Researcher: The target is a YraN family protein from Slackia, with this sequence: MCNNSLFEKAVKASARFLERRGYEVAEQNWSPEGSDESVPLIAYDDDTLVFIDVKVRNGAEGFAPEAETDREAMEVLAAKYLAETDVDPDFRVRFDIISMMVIAESRALLRHHINAFSEAA

The starting binder is a nanobody, numbered sequentially along its chain: QVQLAESGGGLVQAGGSLRLSCAASGRTSSISRMGWFRQAPGKERDFVAGINVKNGRTYYADSVKGRFTITRDNYKNTLYLQMDSLKPEDTAVYYCKGLYKNDDTGLVEPVWGQGTLVTVSS

The predicted pose of the binder on its target:
């Protein structure tokens, strides 16, 4: 089986995790027209529209480091989403990272790094 | 500025159906998004379904897709949740939520209803 199956499962699991925390998941694997790049999850957290990268590894590899997320690419995709969709301009924008580590067939550990693109962090 | 009131909860057998209503009042033109959430005892509040009021686009949690339908009557300012093929794990207090722009602060703010209990028996 290819790694796409693991990533697809991780995106769905992350969406469920967010929903259980009161987020409204608006998009899974959203891409602008004509682009090969995608945002794994886009969700509302009350007044905040959140763009979320998802990383997944097998347990022997440990959690993916935050540095693997291409901040500039995510920011470009977010700008395209805001331009292409009818999002109320009064919503705030935030970038998060969800890292998952699969430790058994049906078990994974999850880290949710809220506001991961903040400079001081 | 905006008030929400849910109704339609109750006891229903597994496999049955129920329709929840959420009446909005006040400055309802300022509402941009609405949705349904649920909370089982001892658990966090889960997203169930949402609707973008401006364009009508709907969103569903994976656990309810194909069984639940969210709709909104713009004329009555009422949000509905049609729940079909109910399961015991759907048992929860269901809350209506709206996001609206508060003219005094200029901020988008949430508003919640009081909740309505749905119990699904086996």
């Amino acid at each position: 089986m290819c790694n796409n199956s693991l990533f697809e499962k991780a995106v769905k699991a992350s969406a469920r995790f967010l929903e259980r925390r009161g987020y409204e998941v608006a998009e899974q694997n959203w891409s602008p027209e004509g682009s090969d790049e995608s945002v794994p999850l886009i969700a509302y957290d009350d007044d905040t529209l959140v763009f979320i990268d998802v990383k997944v590894r097998n347990g022997a590899e440990g959690f993916a480091p935050e540095a693997e997320t291409d901040r500039e690419a995510m920011e470009v995709l977010a700008a395209k989403y805001l331009a292409e969709t009818d999002v109320d301009p009064d919503f705030r924008v935030r970038f998060d990272i969800i890292s998952m580590m699969v430790i058994a067939e049906s078990r994974a550990l999850l880290r949710h790094h809220i506001n991961a693109f903040s400079e001081a962090a | 500025q905006v008030q929400l009131a849910e109704s339609g909860g109750g006891l229903v057998q597994a496999g049955g159906s129920l329709r929840l209503s959420c009446a909005a009042s006040g400055r309802t033109s300022s509402i941009s998004r609405m949705g349904w959430f649920r909370q089982a005892p001892g658990k966090e509040r889960d997203f169930v379904a949402g609707i973008n009021v401006k364009n009508g686009r709907t969103y569903y949690a994976d656990s309810v897709k194909g069984r639940f339908t969210i709709t909104r009557d713009n004329y009555k300012n009422t949000l509905y949740l049609q729940m079909d093929s109910l399961k015991p794990e759907d048992t929860a207090v269901y809350y209506c939520k709206g996001l609206y722009k508060n003219d005094d602060t200029g901020l988008v703010e949430p508003v919640w209803g009081q909740g309505t209990l749905v119990t699904v028996s086996s």

Modeller: All structures and binding effects here come from computation rather than measurement.

Researcher: In the first trial, is there any binding benefit from Val108Ile in the binder's CDR3?

Modeller: Yes, a large predicted benefit. The starting design has no reliable placement, whereas Ile108 rests against the target's Asp47, Asp90 and Phe91. Its extra carbon plausibly fills out the contact with these loops. This variant becomes the reference, our best design so far.

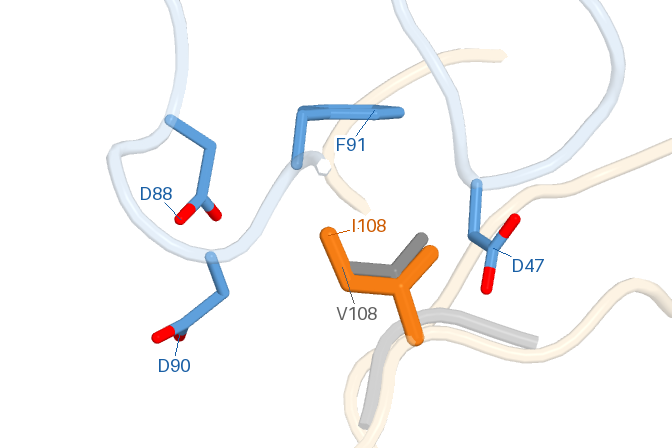
Val108Ile by the target's Asp47, Asp90 and Phe91, with the old side chain gray, the new one orange and target residues blue. Dashes in these pictures mark polar contacts in a single prediction; the text follows the consensus of the predictions, so the two can differ.

Researcher: Do Ser32Gly in CDR1 and Lys97Gly and Pro110Tyr in CDR3 together do anything to binding?

Modeller: Yes, they greatly weaken predicted binding. In the reference, Lys97 forms a salt bridge with the target's Asp46, Pro110 grazes that aspartate, and Ser32 brushes the target's Asp88 and Phe91. The variant cannot be placed confidently. Losing the lysine's charge is a plausible cause, but the replacements aren't separated.

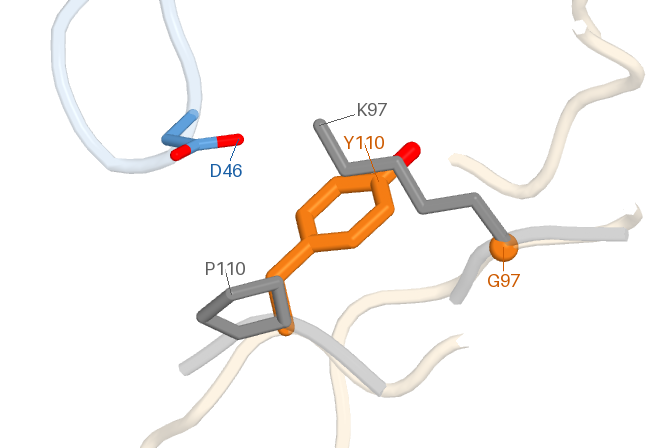
Pro110Tyr and Lys97Gly near the target's Asp46, overlaid on the earlier pose.

Researcher: True or false: compared with the reference, Gly50Arg in CDR2 with Lys97Arg and Ile108Arg changes binding very little.

Modeller: False; predicted binding deteriorates sharply. No dependable pose remains. Gly50 lies just against the target's Glu24, perhaps leaving little room, and the other replacements alter the Asp46 salt bridge and the Phe91 contact. Adding positive charge is evidently not enough, even facing an acidic surface.

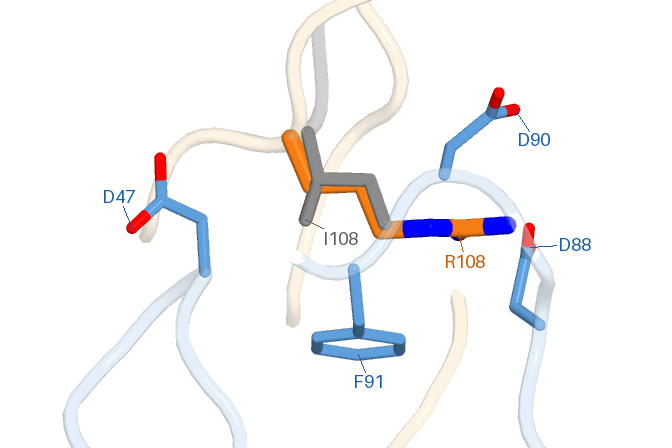
Ile108Arg near the target's Asp47, Asp90 and Phe91, overlaid on the earlier pose.

Researcher: Tell me if Tyr59Trp in CDR2 compromises binding.

Modeller: Yes, predicted binding is compromised. Both rings lie against Ala26 on a target strand, and tryptophan adds a hydrogen bond to its backbone. Elsewhere, the binder's Asp62 loses its salt bridge to the target's Lys12. The larger ring may fit less comfortably despite the new bond.

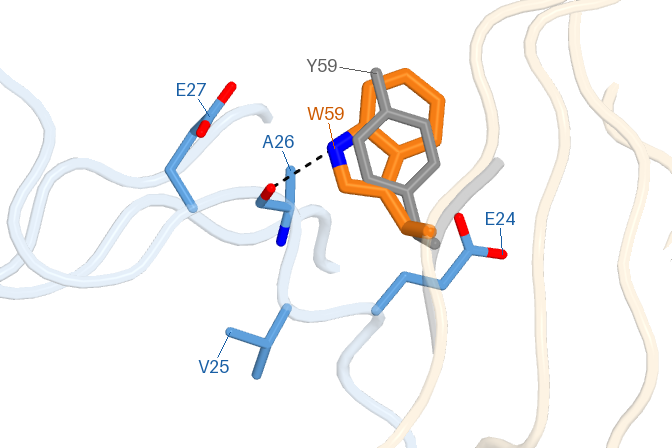
Tyr59Trp beside the target's Glu24, Val25, Ala26 and Glu27.

Researcher: My colleague thinks the variant with Ser32Tyr, Arg33His and Gly50Ala binds more poorly than the reference. Is that true?

Modeller: Yes, the predictions agree, by a wide margin. In the reference, CDR1's Arg33 makes a salt bridge with the target's Glu24, hydrogen-bonds to Tyr44, and leans on Tyr44 and Phe91. The variant's placement is uncertain. Histidine is shorter and mostly uncharged, though added bulk at 32 or 50 could also matter.

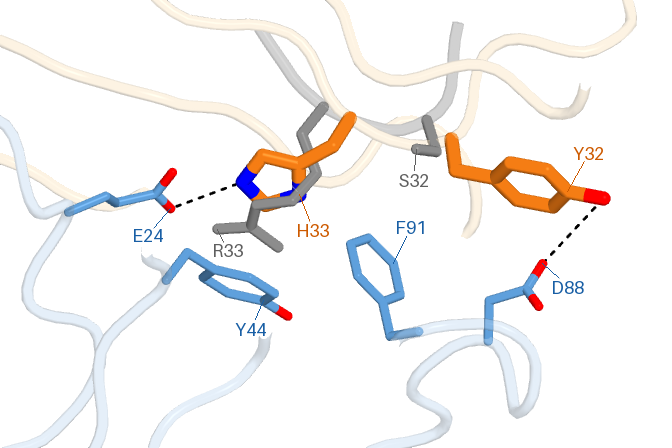
Arg33His and Ser32Tyr near the target's Glu24, Tyr44, Asp88 and Phe91.

Researcher: Would you expect Ser32Asn, Arg33Asp and Leu99Ala to loosen the binder's hold?

Modeller: Yes, the modelled hold loosens greatly. Aspartate would put negative charge near the target's Glu24, and alanine would trim the CDR3 leucine that covers the target's Asp46 and Phe91. With no trustworthy pose and simultaneous replacements, these remain guesses.

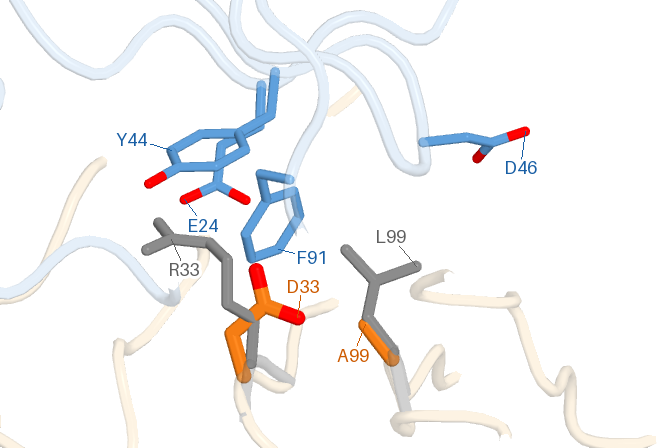
Arg33Asp and Leu99Ala near the target's Glu24, Tyr44, Asp46 and Phe91, overlaid on the earlier pose.

Researcher: Any binding benefit from Leu107Arg in CDR3?

Modeller: Yes, a predicted benefit. Leucine makes no consistent target contact, while arginine lies against the target's Arg92. Their charges are alike and the binder's Asp62 loses its bridge to Lys12, so the contacts explain the gain poorly. Arginines can stack, however, and nearby target aspartates may offset the repulsion. This becomes the reference.

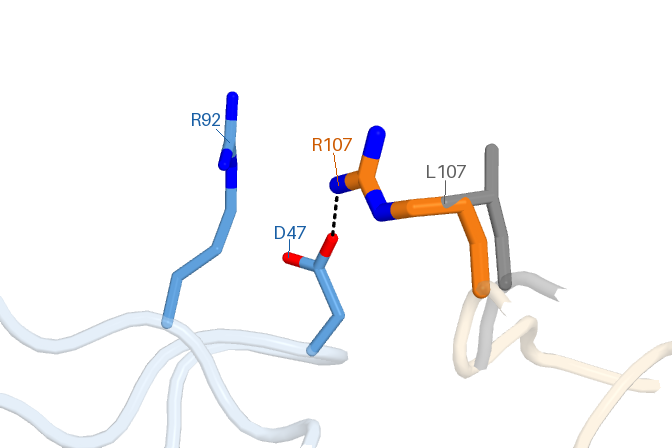
Leu107Arg near the target's Asp47 and Arg92.

Researcher: Does Arg33Phe do anything to binding at all?

Modeller: Yes, it greatly weakens predicted binding. The binder no longer settles into a convincing position. Phenylalanine could in principle touch the target's Tyr44 and Phe91, but it cannot supply the hydrogen bond or the salt bridge to Glu24. This lone replacement suggests that arginine's charged tip matters.

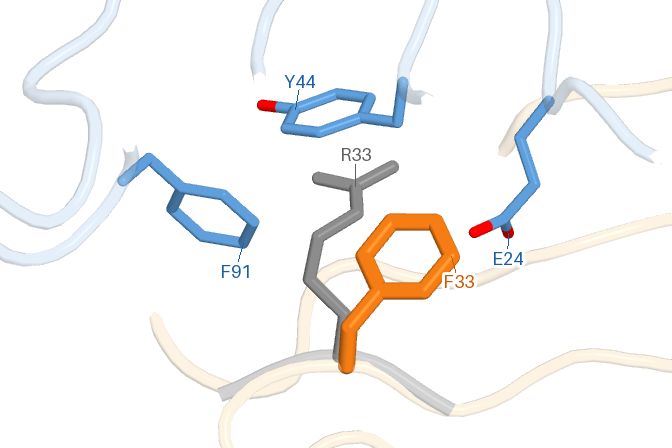
Arg33Phe near the target's Glu24, Tyr44 and Phe91.

Researcher: True or false: compared with the reference, Ile108His changes binding very little.

Modeller: True, as predicted. Histidine keeps contact with the target's Asp47 and Phe91 but gives up Asp88 and Asp90. The binder's Asp62 gains a hydrogen bond to the target's Gln28, while its Arg57 loses one to the Ala26 backbone. These changes may cancel, and the reference keeps isoleucine.

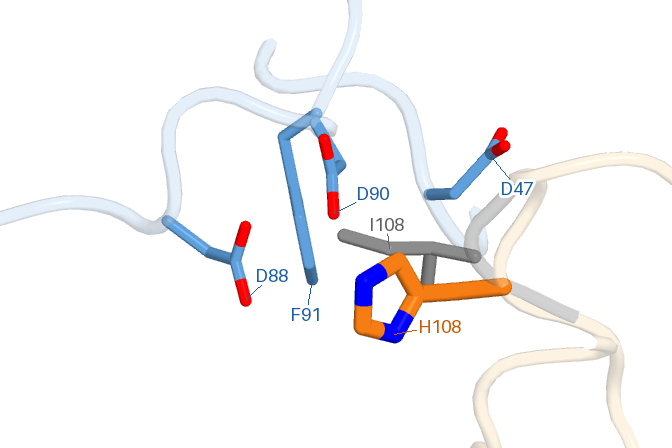
Ile108His among the target's Asp47, Asp88, Asp90 and Phe91.

Researcher: Tell me if Arg107Trp compromises binding.

Modeller: Yes, predicted binding is badly compromised. Tryptophan still lies against the target's Arg92, without the like charge, and the binder's Arg57 loses its bond to Ala26. That hardly explains so large a drop. I infer that positive charge near the target's Asp47 is worth more than contact with Arg92 alone.

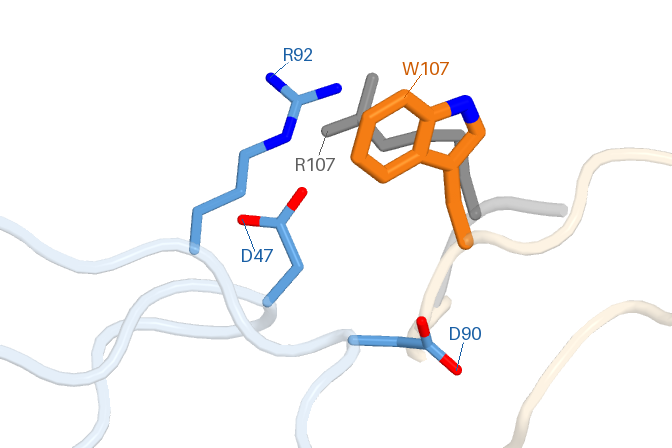
Arg107Trp near the target's Asp47, Asp90 and Arg92.

Researcher: Is my colleague right that Asn52Lys in CDR2, with Lys101Arg and Arg107Leu in CDR3, gives poorer binding than the reference?

Modeller: Yes, far poorer in the predictions. In the reference, Asn52 has no lasting target contact, Lys101 forms a salt bridge with the target's Asp90, and Arg107 meets Arg92. The variant has no reliable pose. It undoes a favorable replacement, but earlier designs dock with Leu107, so the others probably contribute.

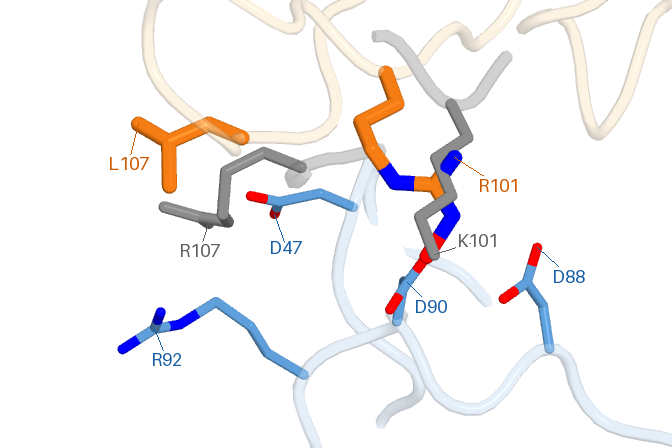
Arg107Leu and Lys101Arg near the target's Asp47, Asp88, Asp90 and Arg92.

Researcher: Would you expect Arg33Asp, Leu99Val and Gly106Leu to loosen the hold?

Modeller: Yes, the computed hold is much looser. No clear placement emerges. Again the charge facing the target's Glu24 is reversed and the side chain over Phe91 shortened, while CDR3's Gly106, which skims the target's Asp90, gains bulk. Losing Arg33 might suffice, so this says little about the other positions.

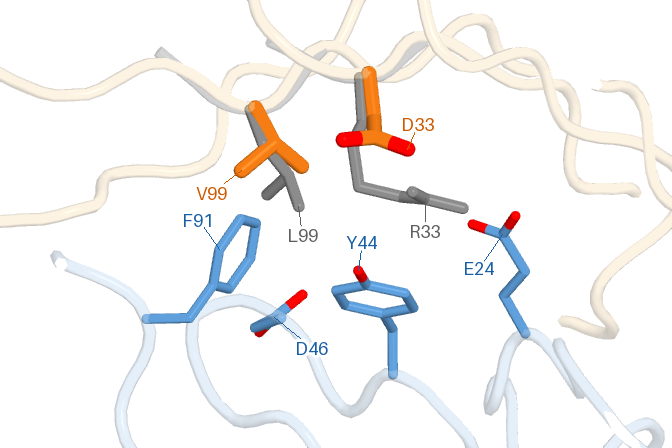
Arg33Asp and Leu99Val near the target's Glu24, Tyr44, Asp46 and Phe91, overlaid on the earlier pose.

Researcher: Any binding benefit from Tyr59Ile?

Modeller: No predicted benefit, no harm. Isoleucine rests on the target's Glu24 and Ala26, as tyrosine does in this reference, though the binder's Arg57 loses its bond to Ala26. An aromatic ring appears unnecessary here. The reference retains Tyr59.

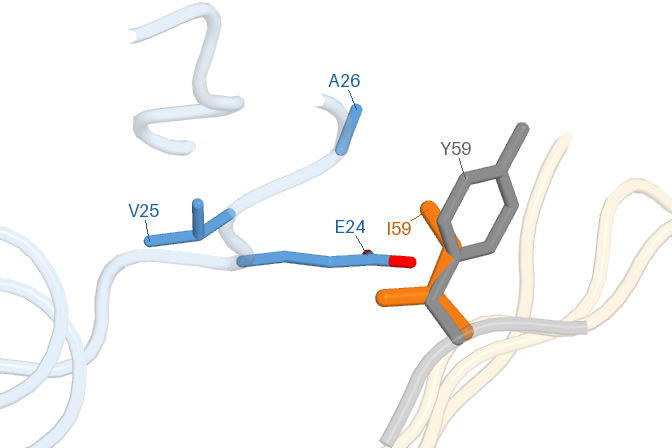
Tyr59Ile beside the target's Glu24, Val25 and Ala26.

Researcher: Does Tyr59Glu do anything to binding?

Modeller: Yes, it weakens predicted binding. Glutamate still touches the target's Ala26, but loses the Glu24 contact and comes close to the like charge of Glu27. Taken with tryptophan and isoleucine, this suggests the position suits an uncharged side chain no larger than tyrosine.

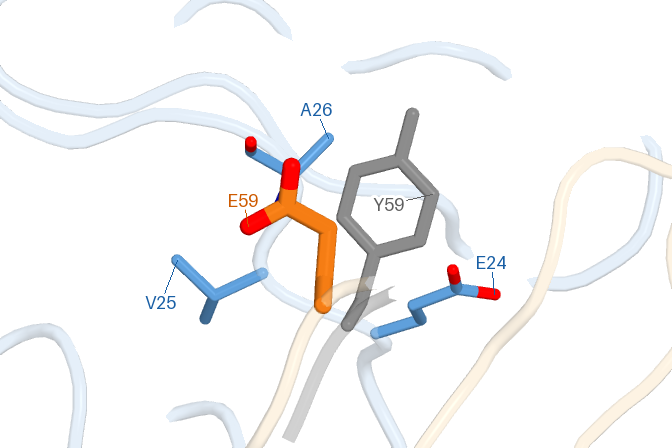
Tyr59Glu beside the target's Glu24, Val25 and Ala26.

Researcher: True or false: compared with the reference, Lys97Arg alone changes binding very little.

Modeller: False; predicted binding deteriorates greatly. The binder shifts, and instead of lysine's salt bridge to the target's Asp46, arginine hydrogen-bonds to the backbone of Asp86. The binder's Pro110 also leaves Asp46. The charge is conserved, so the site seems to need lysine's smaller tip.

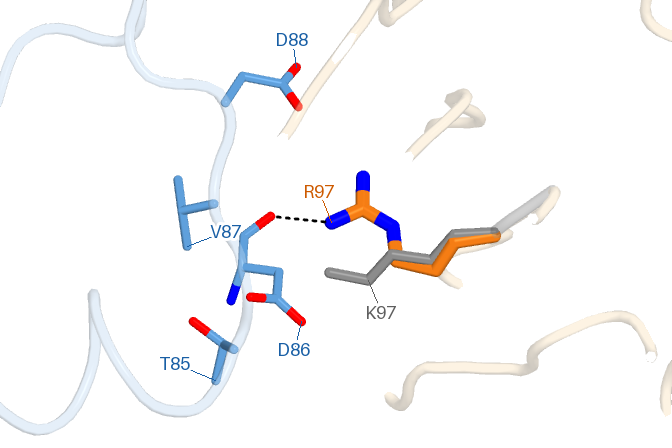
Lys97Arg near the target's Thr85, Asp86, Val87 and Asp88, with the old binder overlaid on the new pose.

Researcher: Tell me if Asn52Ser, Lys101Arg and Ile108His together compromise binding.

Modeller: They don't; they strengthen predicted binding. Ser52 makes a new, light contact with the target's Tyr44, and Arg101 preserves the bridge to Asp90. His108 lies against the target's Asp47, Asp90 and Phe91, leaving Asp88 but adding a backbone hydrogen bond to Asp47.

Elsewhere, the binder's Asn55 bonds to the target's Thr85 backbone, and its Asp62 engages Lys12 and Gln28. The binder's Arg45 and Arg57 lose hydrogen bonds to the backbone at Gly22 and Ala26, respectively. Histidine alone is neutral, and no single replacement can take the credit. All three enter the reference.

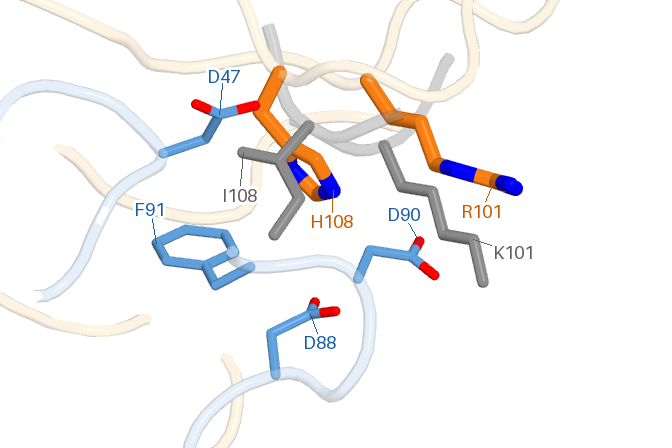
Ile108His and Lys101Arg near the target's Asp47, Asp88, Asp90 and Phe91.

Researcher: My colleague expects Arg101Lys, Arg107Leu and His108Val to bind more poorly than this reference. What is your opinion?

Modeller: The predictions side strongly with your colleague. These restore the starting CDR3, and the pose is again uncertain. Lysine could still pair with the target's Asp90, but leucine cannot make the salt bridge that Arg107 now forms with Asp47, and valine offers less surface than histidine. Their shares aren't separated here.

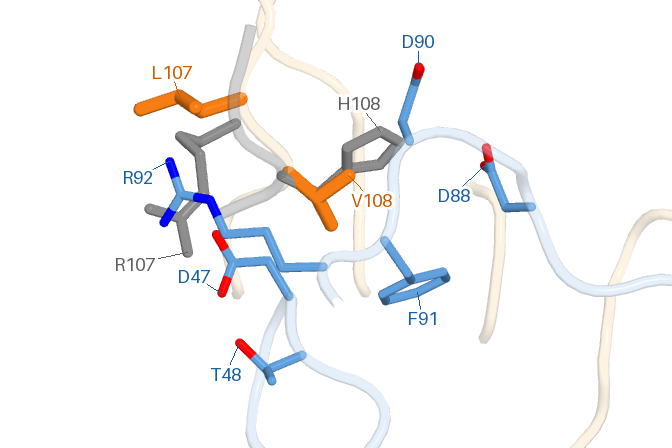
His108Val and Arg107Leu near the target's Asp47, Asp90, Phe91 and Arg92.

Researcher: Would you expect His108Val alone to loosen the hold?

Modeller: Yes, the predicted hold loosens greatly. Even with Arg101 and Arg107 present, the binder has no dependable placement. Valine may be too short to span the target's Asp47, Asp90 and Phe91 as isoleucine and histidine do. The reference stands.

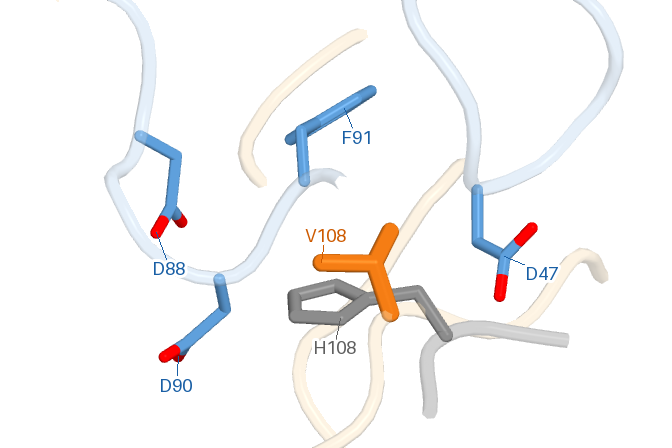
His108Val among the target's Asp47, Asp88, Asp90 and Phe91.

Researcher: Which design comes out best overall?

Modeller: The one carrying Asn52Ser, Lys101Arg, Leu107Arg and Val108His. It has a confidently modelled interface and is predicted to bind far better than the start: QVQLAESGGGLVQAGGSLRLSCAASGRTSSISRMGWFRQAPGKERDFVAGISVKNGRTYYADSVKGRFTITRDNYKNTLYLQMDSLKPEDTAVYYCKGLYRNDDTGRHEPVWGQGTLVTVSS

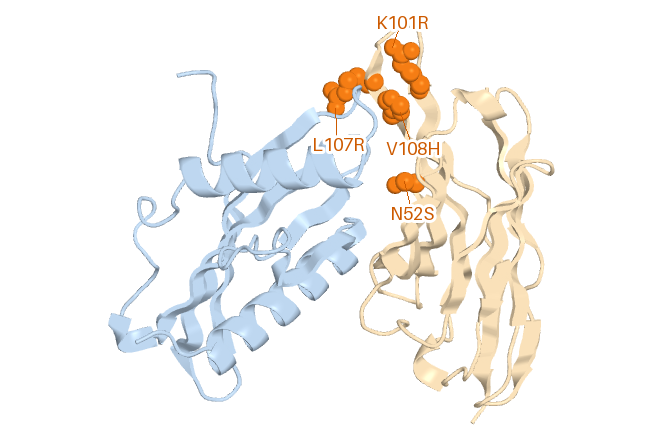
The final complex, with the target pale blue, the binder pale orange and side chains differing from the start as orange spheres.

Researcher: What does this target want from a binder?

Modeller: The predictions favor well-placed positive charges facing its acidic residues: the binder's Arg33 at Glu24, Lys97 at Asp46, Arg107 at Asp47, and arginine or lysine at 101 for Asp90. They also favor covering the target's Phe91 with histidine or isoleucine at 108, alongside the binder's Leu99 and Arg33, and meeting Ala26 with tyrosine or isoleucine at 59.

Other modelled contacts are not tested by replacement. The binder's Lys54 and Arg57 pair with the target's Asp86 and Glu27. In the framework, Phe37 and Phe47 rest on the target between Glu19 and Glu24, and Asp62 pairs with Lys12.

The predictions argue against removing Arg33, exchanging Lys97 even for arginine, shrinking 108 to valine, putting tryptophan or leucine at 107, and putting tryptophan or glutamate at 59. They favor complementary charge when the side chain's size and shape also fit.